Substitutions in a nanobody against the ribonuclease VapC

The target is ribonuclease VapC from Aureimonas: MGRSMRPSIYLDTNAIIAFVEQRHAGLELLFAHAERGLVELLTSELTLAEVLVRPLQRAEDWLLQLYEGLLVEDRVVGMKSISLDILRRSAAIRAATGGKTPDSIHVATAIAGECAYLVSSDRRLRVPEGLRKIAADEIDGTLIRSWG

The starting nanobody, numbered sequentially along its chain: QVQLQESGGGLVQAGGSLRLSCAASGSIFSINDVGWYRQAPGKEREFVAGIFYVVLKGYADSVKGRFTISRDNAKNTVYLQMNSLKPEDTAVYYCAVILDPKSPPAFMNPGGPDYWGQGTQVTVSS

All structures and binding effects described here are predicted by computation rather than measured in a laboratory.

The first candidate changes V to F at position 55, in the nanobody's CDR2. The valine sits against target residues F19, F31, E35 and V76. Predicted affinity decreases sharply, and the complex can no longer be modelled reliably. Valine probably fills this mostly hydrophobic recess already, leaving too little room for an aromatic ring. The starting design remains the parent sequence, the one on which each candidate is built and against which it is judged.

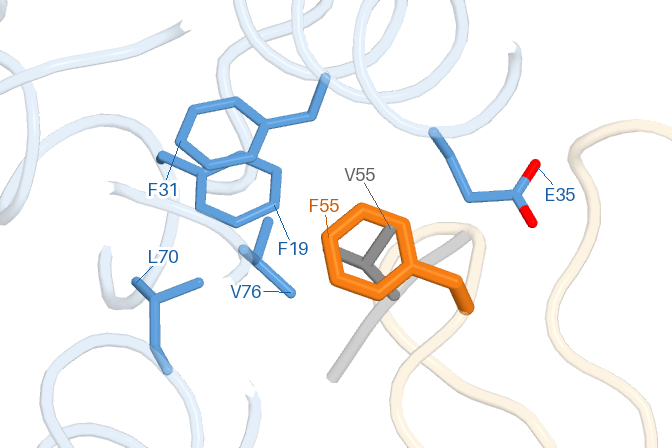
V to F at position 55, with the old side chain in gray, the new one in orange, and target residues F19, F31, E35, L70 and V76 in blue. Dashes in these pictures mark polar contacts in a single prediction; the discussion ignores those that don't recur across predictions.

In CDR3, the next candidate substitutes P to K at position 101, where the proline rests against the target's R23. It is predicted to bind worse and is set aside. The lysine forms a salt bridge with target E28, but it also holds a positive charge close to R23. Repulsion from that arginine may cost more than the salt bridge returns.

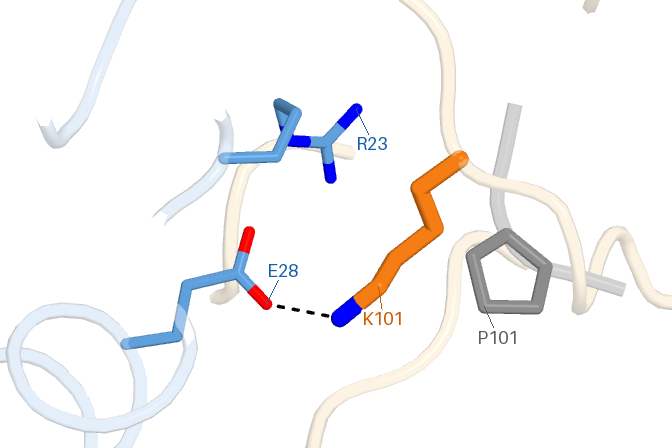
P to K at position 101, shown with target R23 and E28.

Back in CDR2, the substitution is F to L at position 52. The phenylalanine touches L66 on a target helix. This candidate is predicted to bind much better and becomes the parent sequence. The leucine makes no consistent contact with the target, so the contacts do not explain the gain. One possibility is that a smaller hydrophobic side chain lets the surrounding residues settle more comfortably.

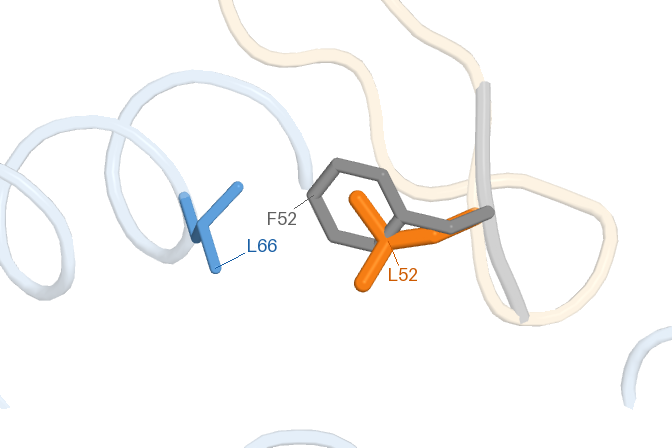
F to L at position 52, shown with target L66.

Another CDR2 candidate changes K to L at position 57, where the lysine only grazes target Q65, L66 and D74. Predicted affinity decreases steeply, with no dependable binding arrangement, so the lysine stays. Such faint contacts give little account of a loss this large, and the cause is unclear.

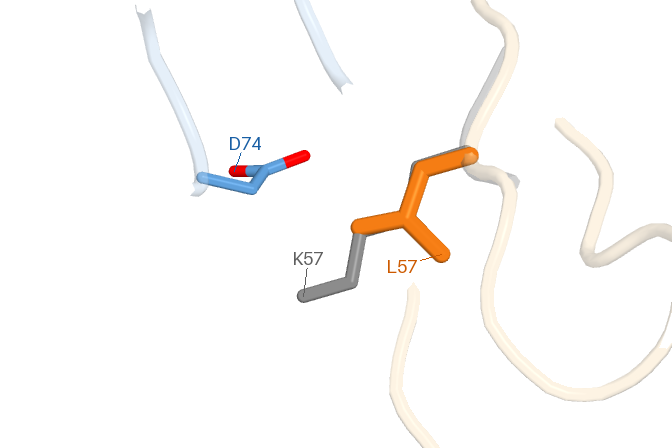
K to L at position 57, shown with target D74.

In CDR1, the substitution is D to W at position 33. The aspartate forms a salt bridge with R23, in a loop of the target. The candidate is predicted to bind much worse, its placement becomes uncertain, and it is dropped. Tryptophan both removes the negative charge that complements the arginine and adds considerable bulk, and either could be responsible.

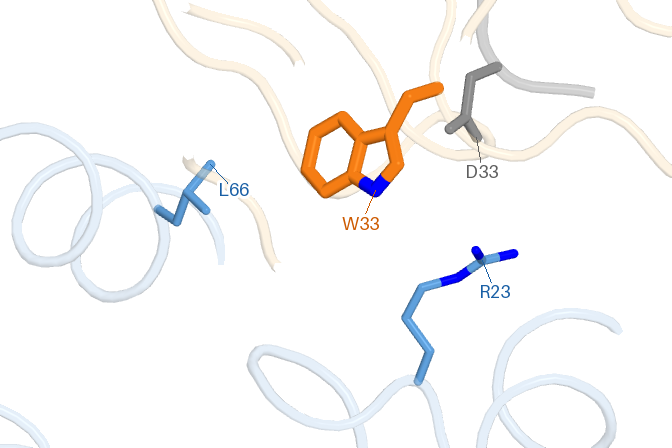
D to W at position 33, shown with target R23 and L66.

The following candidate changes V to D at position 55, replacing the valine that nestles among target F19, F31, E35 and V76. Predicted affinity decreases greatly, and no trustworthy complex emerges. Aspartate is close to valine in size, but it would have to shed water to enter a greasy recess and would meet the like charge of E35 there. Together with the phenylalanine result, this suggests that the site needs a side chain both small and nonpolar. Valine is kept.

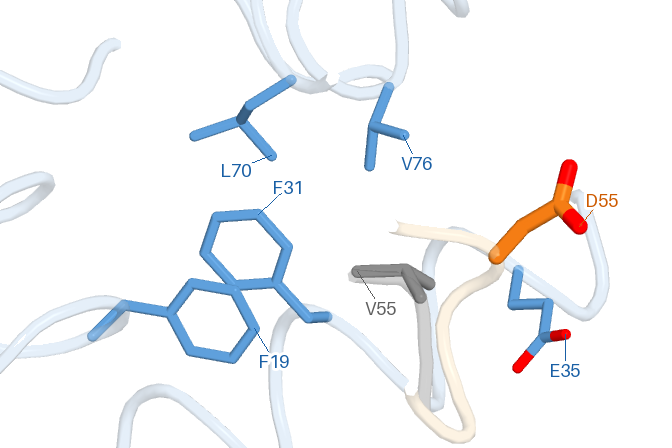
V to D at position 55, shown with target F19, F31, E35, L70 and V76.

Next door, the substitution is V to E at position 54. This valine lies along a target helix, touching E28, A32 and E35. The candidate is predicted to bind worse and is not carried forward. The glutamate only brushes A32 and E35, plausibly because the acidic surface repels it. Contacts appear elsewhere: nanobody Y53 hydrogen-bonds to the backbone of target V20, nanobody Y59 leans on target Q65, and the backbone of nanobody K102 hydrogen-bonds to target R23. They apparently fail to make up for the loss.

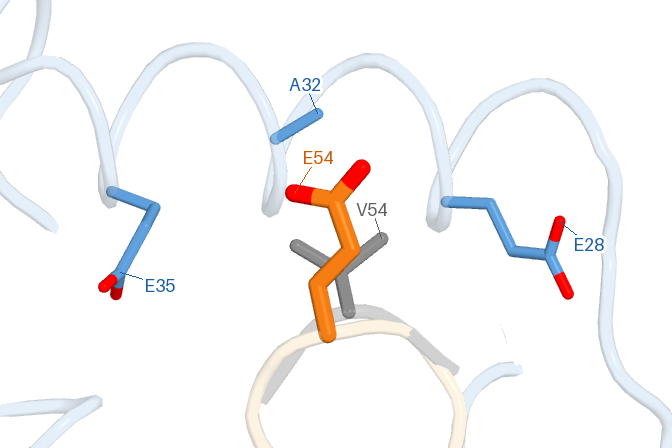
V to E at position 54, shown with target E28, A32 and E35.

Further along CDR2 comes L to Y at position 56. The leucine occupies a hydrophobic patch formed by target F19, V20 and L70. A large decrease in predicted affinity follows, and the nanobody has no reliable position on the target. Tyrosine is longer and more rigid and ends in a polar hydroxyl, so it probably cannot fit where leucine does. The parent sequence is retained.

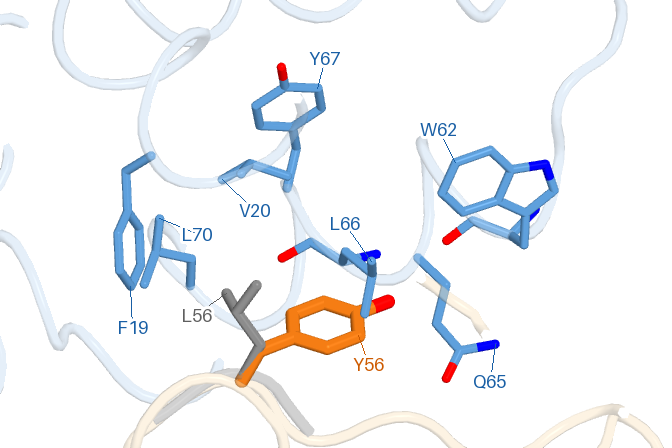
L to Y at position 56, with the variant laid onto the earlier design's pose beside target F19, V20, W62, Q65, L66, Y67 and L70.

In CDR3, a candidate changes P to F at position 105, where the proline touches the target's W62. Predicted affinity increases, and this becomes the new parent sequence. The phenylalanine keeps the W62 contact and also reaches target L63. Other nanobody residues adjust: framework F47 meets W62, L52 meets L66, and P104 trades W62 and L66 for target E21. The broad ring likely covers more of this hydrophobic helix face, although the rearrangement may contribute too.

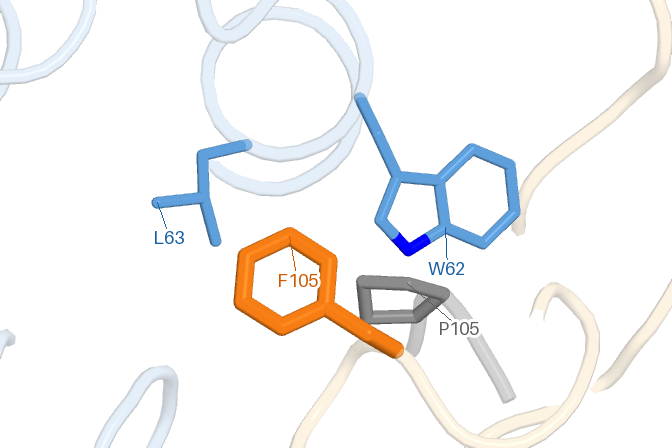
P to F at position 105, shown with target W62 and L63.

Nearby in CDR3, the substitution is M to L at position 108. The methionine also lies against target W62. Predicted affinity is essentially unchanged. Leucine makes the same contact, which suggests that either of these similarly sized nonpolar side chains can do the job. With nothing gained, methionine stays.

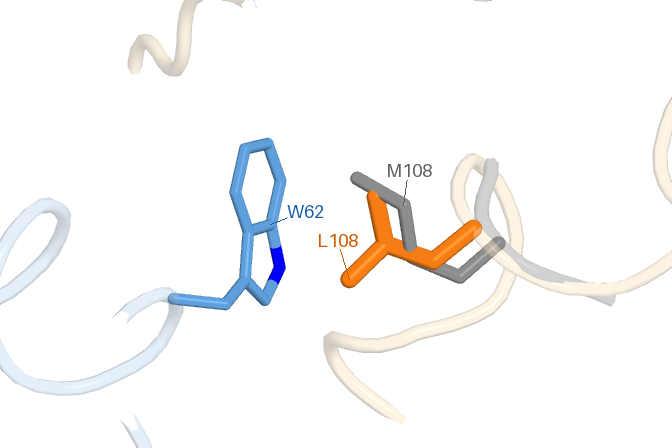
M to L at position 108, shown with target W62.

The next candidate changes L to R at position 52. In the current parent sequence, this leucine touches target W62 and L66. The candidate is predicted to bind far worse and is discarded. The arginine reaches toward different target residues, hydrogen-bonding to the backbone of F19 and V20 and forming a salt bridge with E28, while pressing against the positively charged R23. Nanobody F105 gains contact with target L66, but V54 loses target E35, and P104 loses both its contact with target L63 and its backbone hydrogen bond to W62. Charge repulsion and disturbed packing probably outweigh the new polar bonds. Of the residues tried here, the compact, nonpolar leucine appears to fit best.

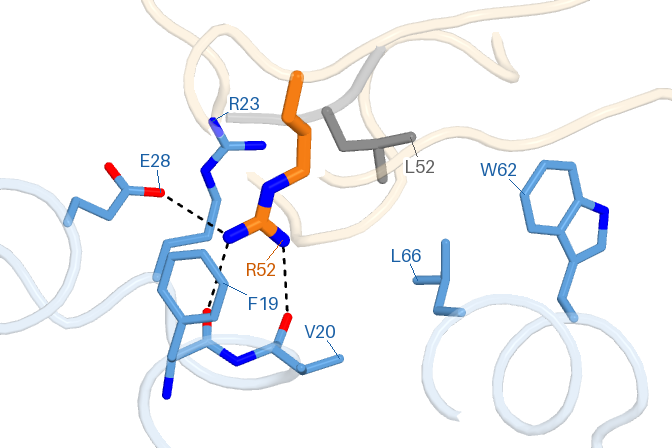
L to R at position 52, shown with target F19, V20, R23, E28, W62 and L66.

Another candidate substitutes L to W at position 56, the leucine seated against target F19, V20 and L70. Predicted affinity decreases drastically, leaving no credible model of the complex. Tryptophan is largely hydrophobic, yet it fares as poorly as tyrosine, which points to size and shape as the likely limit. Leucine is kept.

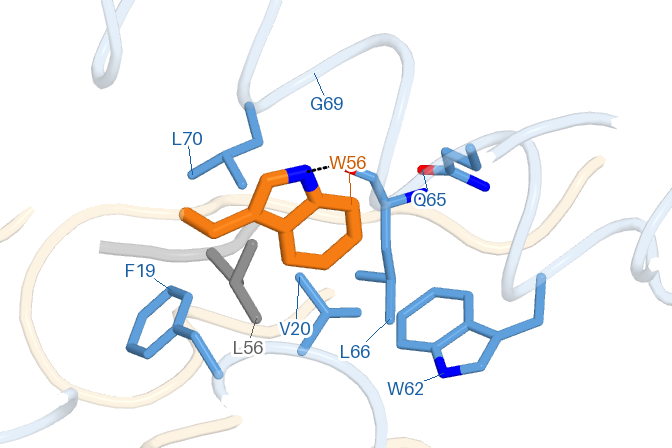
L to W at position 56, shown with target F19, V20, W62, Q65, L66, G69 and L70.

The neighboring substitution is K to F at position 57, where the lysine skims target Q65, L66 and D74. This candidate is predicted to bind about as well as the parent sequence and is not adopted. Phenylalanine makes the same glancing contacts, and nanobody V55 picks up a contact with target F31. The positive charge therefore seems dispensable, at least in this parent sequence. Why leucine fared so badly in an earlier one remains unexplained.

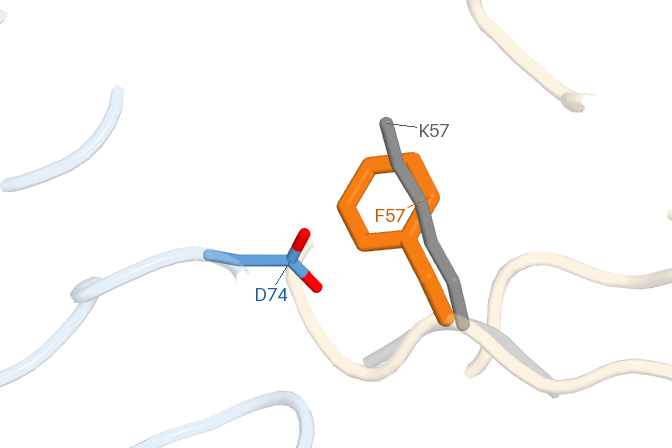
K to F at position 57, shown with target D74.

Returning to CDR3, a candidate changes F to L at position 105. The phenylalanine spans target W62 and L63. Predicted affinity decreases, so phenylalanine stays. Leucine holds on to W62 but, like the original proline, misses L63. This supports the idea that the ring's reach across both residues matters more than hydrophobic character alone.

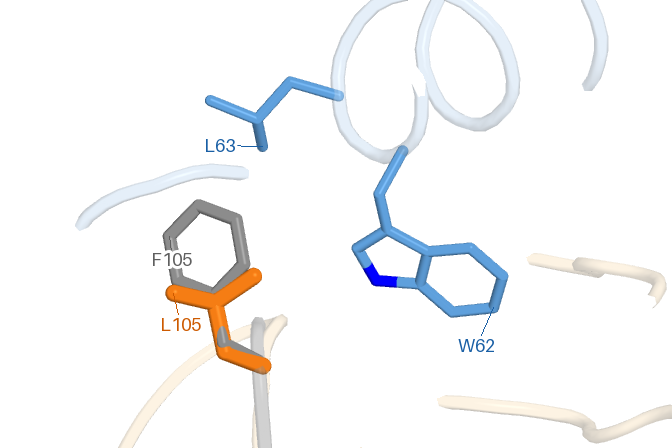
F to L at position 105, shown with target W62 and L63.

In CDR2, the substitution is Y to I at position 53. The tyrosine now lies against target F19 and E28. Predicted affinity holds about level, and the parent sequence is unchanged. Isoleucine touches the same residues, so the aromatic ring and its hydroxyl appear to offer no particular advantage.

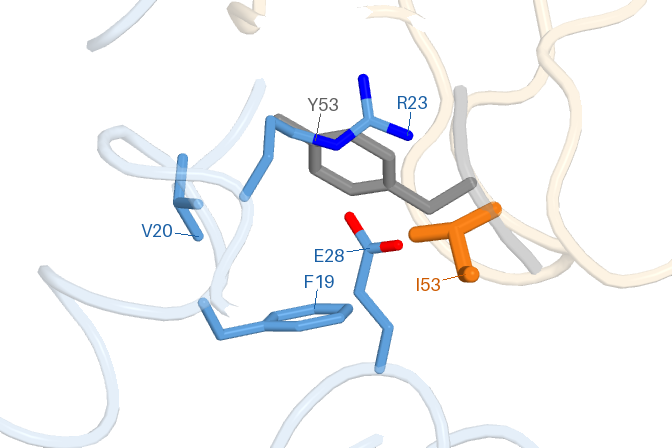
Y to I at position 53, shown with target F19, V20, R23 and E28.

The next candidate changes P to E at position 101, the proline beside target R23. It is predicted to bind neither better nor worse, and proline is retained. The glutamate hydrogen-bonds to R23 through the backbone and forms no salt bridge. Meanwhile, nanobody F107 gains contact with target W62 and nanobody L52 loses target L66. Glutamate avoids the repulsion that probably penalized lysine, but an opposite charge nearby does not guarantee a productive ion pair.

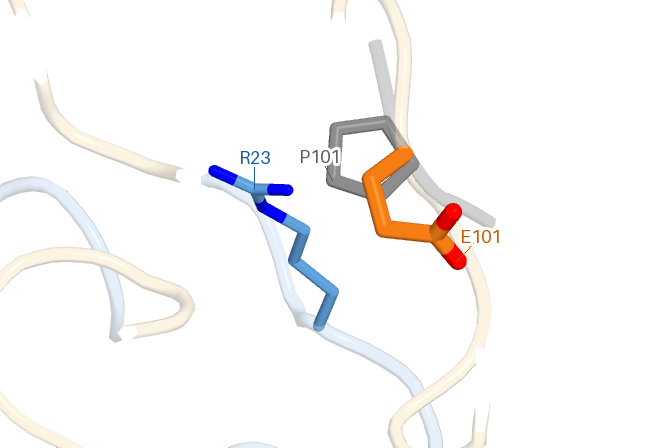
P to E at position 101, shown with target R23.

Also in CDR3 comes S to G at position 103, where the serine has only a fleeting contact with target R23. Predicted affinity shows no appreciable change. Glycine makes no lasting contact with the target, suggesting that the serine side chain contributes little. The substitution is not carried forward.

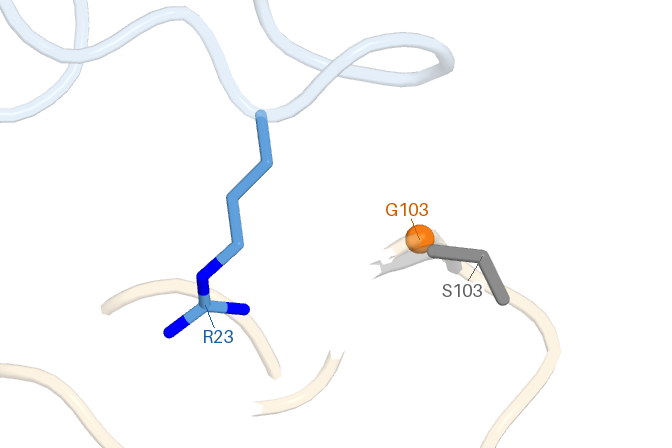
S to G at position 103, shown with target R23.

A further candidate substitutes Y to A at position 53, removing the ring that rests on target F19 and E28. It is predicted to bind better and becomes the parent sequence. Alanine still touches both residues, and nanobody V55 gains contact with target F31. That contact also appeared with phenylalanine at position 57 without a benefit, so it is unlikely to be the whole explanation. Since isoleucine is neutral and alanine helps, a very small side chain may let CDR2 sit more snugly.

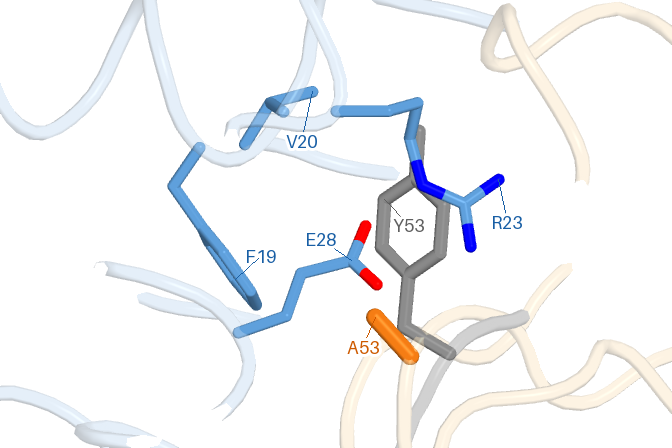
Y to A at position 53, shown with target F19, V20, R23 and E28.

This candidate is the best overall, combining F to L at position 52, Y to A at position 53 and P to F at position 105. It is predicted to bind much better than the starting nanobody, with a confidently modelled interface.

Its sequence is: QVQLQESGGGLVQAGGSLRLSCAASGSIFSINDVGWYRQAPGKEREFVAGILAVVLKGYADSVKGRFTISRDNAKNTVYLQMNSLKPEDTAVYYCAVILDPKSPFAFMNPGGPDYWGQGTQVTVSS

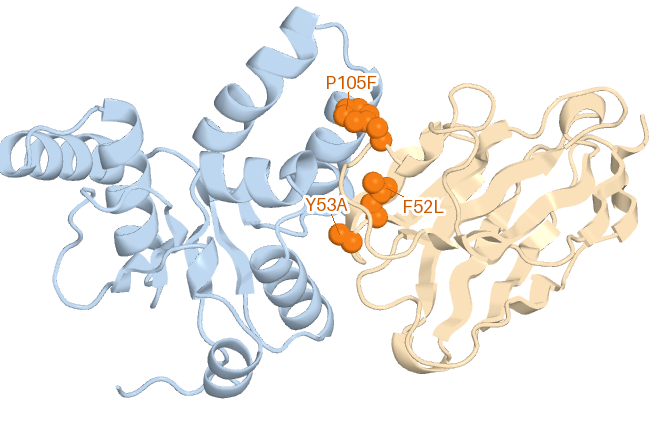
The whole final complex, with the target in pale blue, the nanobody in pale orange, and the side chains that differ from the start as orange spheres.

For this target, the predictions favor a CDR2 of small to medium nonpolar side chains. Nanobody V55 fits among target F19, F31, E35 and V76, and L56 sits against target F19, V20 and L70. Both positions reject the aromatic residues tried, and position 55 also rejects a negative charge. Leucine is preferred at position 52, beside target W62 and L66, alanine at 53, and valine over glutamate at 54, near target E35.

Around target W62 and L63, the predictions favor more hydrophobic coverage, with phenylalanine at nanobody position 105 supported by F47, P104 and methionine or leucine at 108. Near target R23, they favor keeping the salt bridge from nanobody D33 and avoiding positive charges at positions 52 and 101, even when these can pair with target E28. Overall, the modelled interface favors close nonpolar fit, with an aromatic ring added at W62 and L63 and bulk trimmed from CDR2.